User: The target is the 33 kDa chaperonin from Spiroplasma, possibly one domain of it.

Target sequence: MDKIIKVISENHHTKITVVDATESLNEIIRLQETNPLATIALARVAIGTILIGSDMKGPDNKITTIINGSGPIGTIMAEYTDHHIRAFCANPQFDETKIKKEKNVISQVVGTDGYLQVIKDLGMKEPFTGQIDLVSGEINLDITYYLVKSEQIKSVIACSVKLNDDGTINKAAGLFAQLLPNHEEEDIDYLETKVENLGSITEKLIKENDLNNIYKLIDDESKFLSEETFIFKCSCSRENALMSIKLLGEEQLHDIVEKNNDVEIVCDFCCTKYVIKPEEVAKNF

Starting binder: RLREFIYEGDGDIDDDDLREALRDFLMFLGWRLVEDSFDDFFDNFRRYYDERRFEDPNTLVFDYDDD

All structures and binding outcomes here are computed, not measured.

Could L26->T + R47->K strengthen the starting binder's hold on the target?

Advisor: No, binding is predicted to weaken, so the start remains the reference. In the binder's second helix, R47 forms a salt bridge with target D255 that the shorter lysine does not sustain. Position 26, in the first helix, only grazes target L248 either way, but binder L2, F25 and L29 lose packing nearby. Either swap could be responsible.

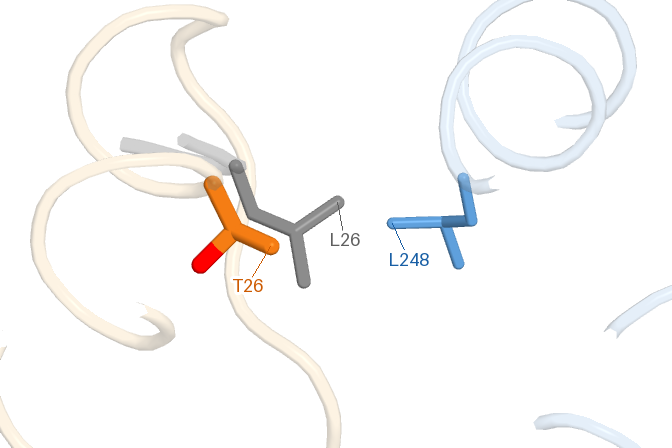
L26->T beside target L248, with the old side chain gray, the new one orange and target residues blue. Dashes in these pictures mark polar contacts in a single prediction; the text follows the consensus of the predictions, so the two can differ.

User: Is F25->K + Y48->W a stronger or a weaker binder than the reference?

Advisor: A stronger one in the predictions, and it becomes the reference. Binder K25 gives up target L247 but keeps L248 and adds a salt bridge with E250. In the second helix, W48 trades tyrosine's hydrogen bond to target E251 for packing against Q252, L253 and I256. The broader ring plausibly suits this partly hydrophobic patch, though the credit cannot be divided.

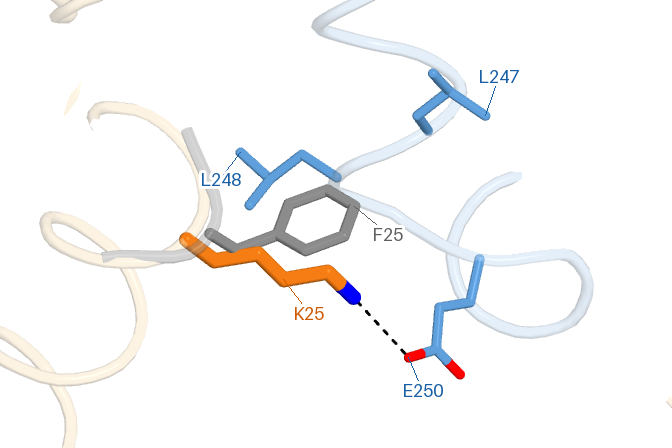
F25->K with target L247, L248 and E250.

User: Characterise the outcome of I6->V + F28->S.

Advisor: Predicted binding is about unchanged, and the reference stays. Position 6, in the binder's first strand, has no lasting target contact with either residue. In the first helix, F28 rests on target I66, whereas the small, polar serine just brushes M77. That lost packing carries no evident cost here.

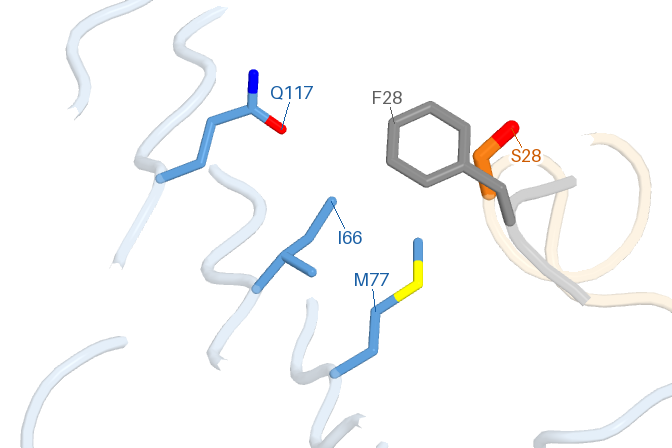
F28->S with target I66, M77 and Q117.

User: Does G30->N + F45->V show enhanced affinity?

Advisor: No, predicted affinity is greatly diminished, so both swaps are dropped. Binder N30, in the loop after the first helix, keeps the backbone hydrogen bond to target D268 and adds contact with F269. In the second helix, the smaller V45 meets target Q252 instead of L253. The binder shifts, and its K25, F28 and W48 lose hydrophobic contacts. The loop may need glycine's flexibility, or the helix may need the ring's bulk.

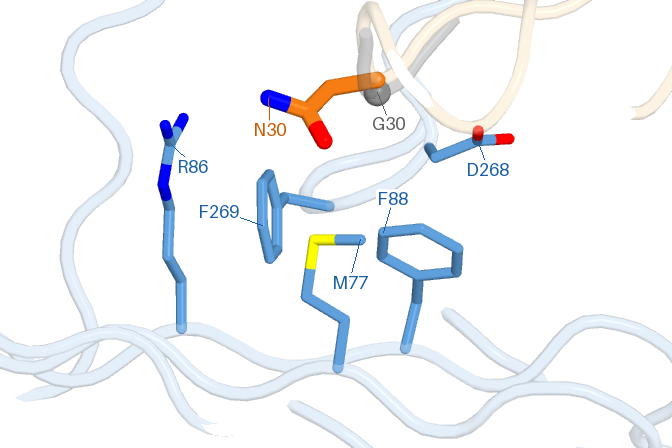
G30->N with target M77, R86, F88, D268 and F269.

User: If we introduce E51->R, should we expect an improvement?

Advisor: No, expect no meaningful change, and the reference stands. The charge reverses in the binder's second helix, but neither side chain engages the target consistently. Binder D40 regains a hydrogen bond to target N261 without apparent benefit.

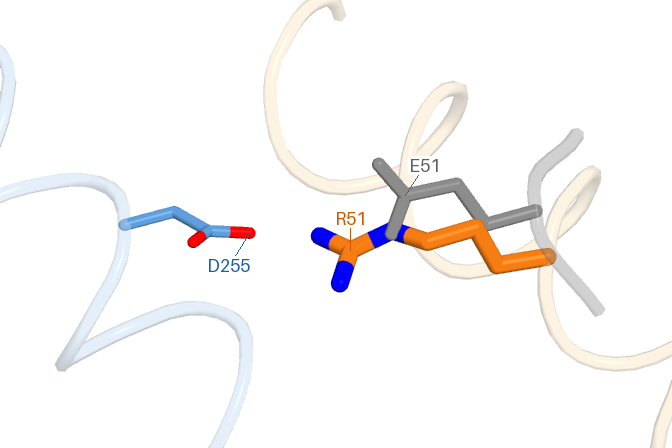
E51->R with target D255.

User: Does K25->F + F41->I push affinity up or down?

Advisor: Neither direction, the predictions suggest, so the pair is not kept. Binder F25 exchanges the salt bridge to target E250 for packing on L247. In the second helix, F41 touches target L248, while I41 also reaches L253 and I256. Binder M27, W31 and F45 lose contacts, which may offset those gains.

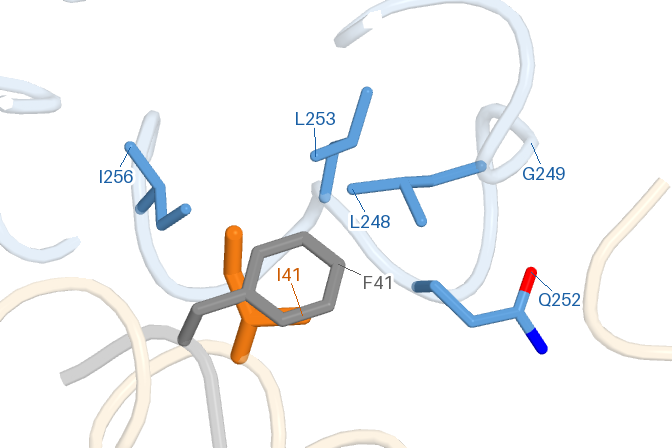
F41->I with target L248, G249, Q252, L253 and I256.

User: Could L2->R + K25->F boost binding?

Advisor: Yes, a gain is predicted, making this the new reference. The swapped residues hardly explain it: in the binder's first strand, R2 loses leucine's faint contact with target E250, and F25 keeps L248 but lacks the salt bridge. The gains lie elsewhere, as binder R1 meets target K125, F28 reaches I119 and D40 pairs with K259. The binder may settle differently, but neither swap is tested alone.

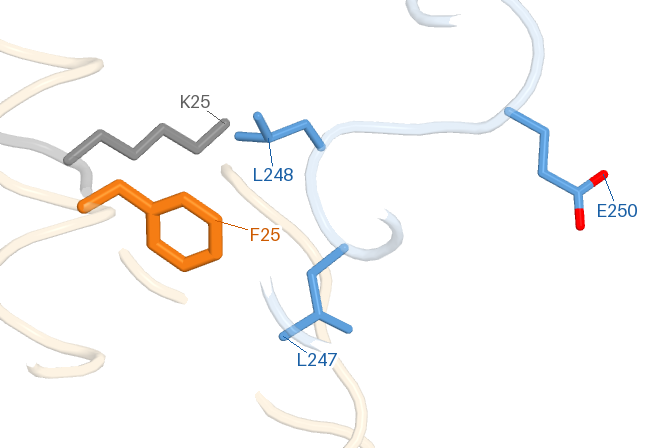
K25->F with target L247, L248 and E250.

User: Which describes M27->Q better, stronger or weaker?

Advisor: Neither; it is modelled to bind equivalently, and methionine stays. In the binder's first helix, M27 lies against target T75, F88 and A90. Glutamine, similar in length, keeps T75 and F88, loses A90 and hydrogen-bonds to T75. This looks like an even trade.

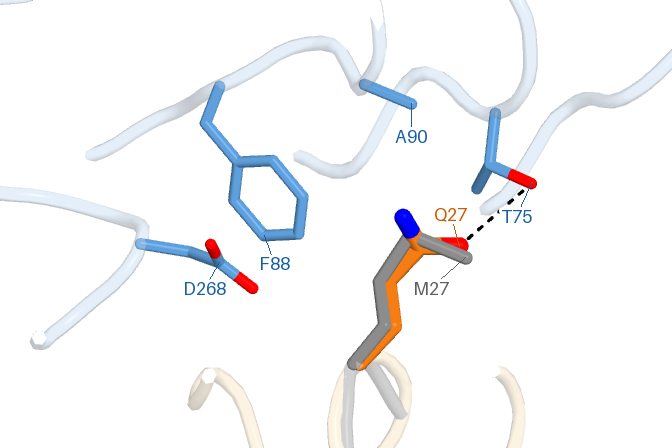
M27->Q with target T75, F88, A90 and D268.

User: How would you characterise R3->T + W48->Y?

Advisor: Predicted binding is impaired, so the reference holds. In the binder's first strand, R3 lies against target P127, which the short threonine no longer reaches, and binder R1 loses target K125. Both rings at binder position 48 contact target Q252. The contacts hint that the loosened strand is the cost, although the smaller ring may contribute.

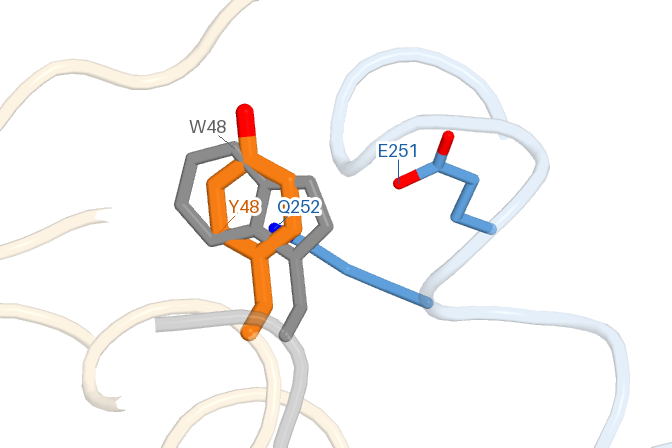
W48->Y with target E251 and Q252.

User: Is affinity enhanced by G30->K?

Advisor: No, it is computed to fall, and glycine stays. Binder K30 keeps the backbone bond to target D268, packs against M77 and F269, and forms a salt bridge with E79. However, its charge sits near the target's positive K62 and R86, and binder F28 loses target I66 and I119. Neutral asparagine also accompanied a decline and dislodged F28, so a side chain here may be a problem regardless of charge.

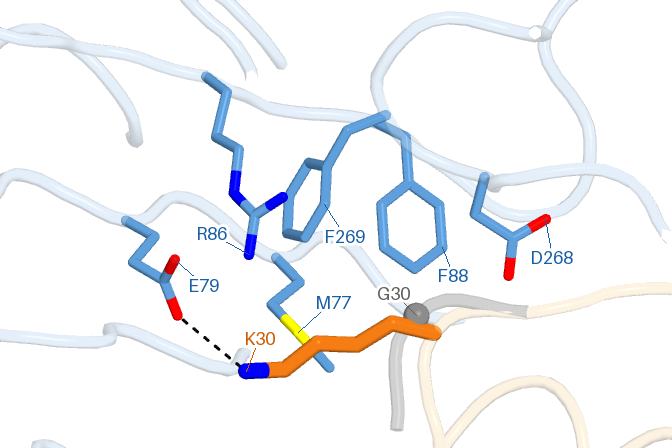
G30->K with target M77, E79, R86, F88, D268 and F269.

User: Should we expect R32->M + D40->R to improve the binder?

Advisor: No, expect a decline; neither swap carries forward. In the binder's second strand, M32 preserves the backbone bond and packing with target V266 but cannot form arginine's salt bridge to D268. In the second helix, R40 reaches the backbone of target D262 but loses the salt bridge to K259 and the hydrogen bond to N261. Binder D43 also parts from K259. Lost charge pairing is the likely cause, at either site or both.

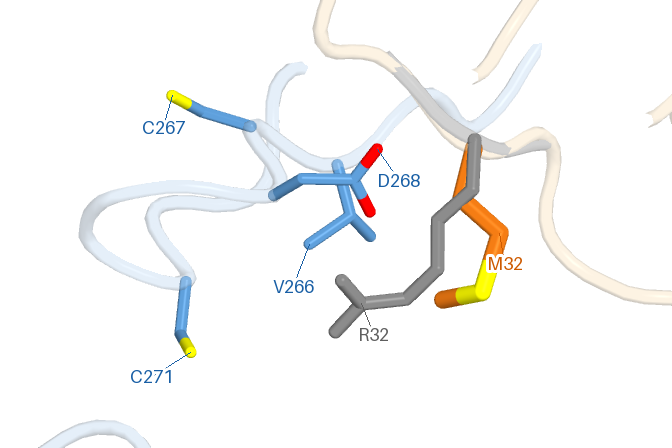
R32->M with target V266, C267, D268 and C271.

User: Which way does F41->I alone move affinity?

Advisor: Up, according to the predictions, and it becomes the reference. Binder I41 gives up target L248 but keeps L253 and I256. Along the same helix, N44 gains target L253, F45 gains Q252 and W48 gains E251. The compact isoleucine may let the helix seat better. This swap brought no gain when paired with K25->F before R2 was present, so its benefit seems to depend on context.

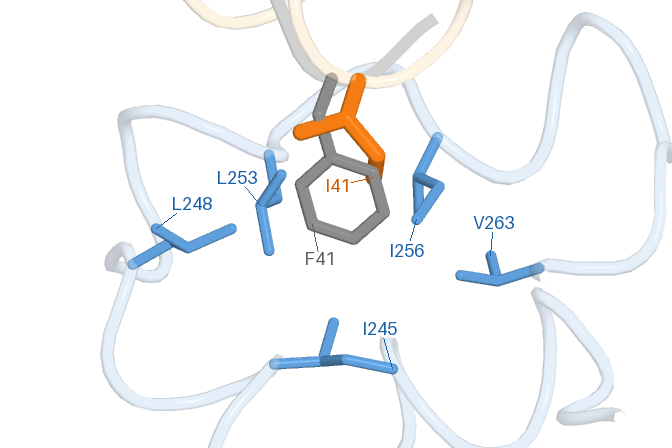
F41->I with target I245, L248, L253, I256 and V263.

User: Could F28->S + E51->R tighten binding?

Advisor: No, the models point to weaker binding, and the reference is unchanged. Binder F28 now covers both I66 and I119 on the target, while serine only skims M77. Binder R3 also loses target P127, and L29 loses L247. R51 makes merely glancing contact with target E251 and H254, so the missing ring is the likelier cause.

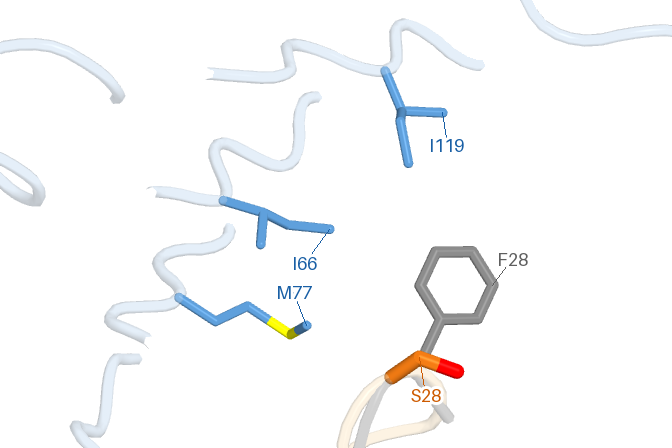
F28->S with target I66, M77 and I119.

User: Is E51->R by itself stronger or weaker than the reference?

Advisor: Neither; predicted binding is comparable, and the swap is not kept. Binder R51 again just brushes target E251 and H254. This points to F28->S as the cause of the previous decline. Serine was tolerated earlier, alongside I6->V, perhaps because F28 did not yet reach target I119.

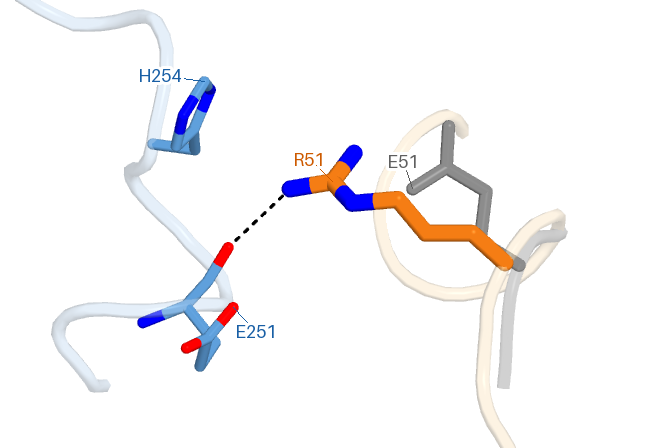
E51->R with target E251 and H254.

User: Which design comes out best, and what does this target want?

Advisor: The best carries L2->R + F41->I + Y48->W, with F25 restored. It is predicted to bind far better than the start, through a confidently modelled interface.

Final binder: RRREFIYEGDGDIDDDDLREALRDFLMFLGWRLVEDSFDDIFDNFRRWYDERRFEDPNTLVFDYDDD

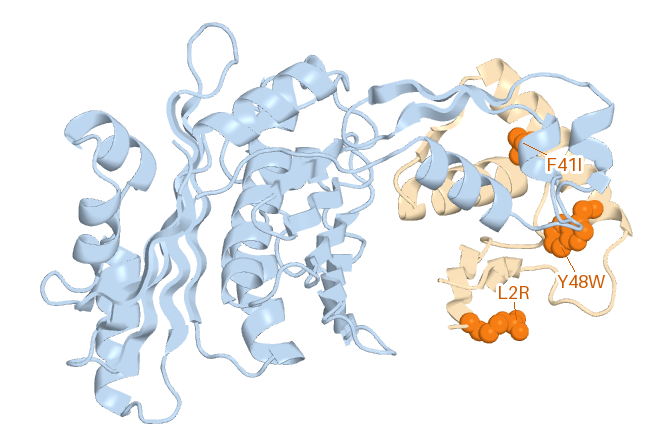
The final complex, with the target pale blue, the binder pale orange and side chains that differ from the start as orange spheres.

The predictions favor a binder strand that pairs with the target's backbone, with binder G30, R32 and V34 bonding to target D268, V266 and E264. Binder W31 nestles among target residues including A241, S244, I265 and Y274, though it is never swapped.

Hydrophobic side chains flank this strand: binder F25, L26 and L29 around target L247 and L248, an aromatic F28 on I66 and I119, and a compact I41 on L253 and I256. Large rings at binder 45 and 48 near target Q252, and a long R3 reaching E126 and P127, also appear favored. So do complementary charges, with binder R32 facing target D268, R47 facing D255, and D40 and D43 facing K259. Much of this evidence comes from paired swaps.

Binder position 27 tolerates glutamine, and 51 accepts either charge. The predictions argue against adding a side chain at 30, shrinking F28 once it spans both target isoleucines, or breaking the charge pairs around the second strand and helix.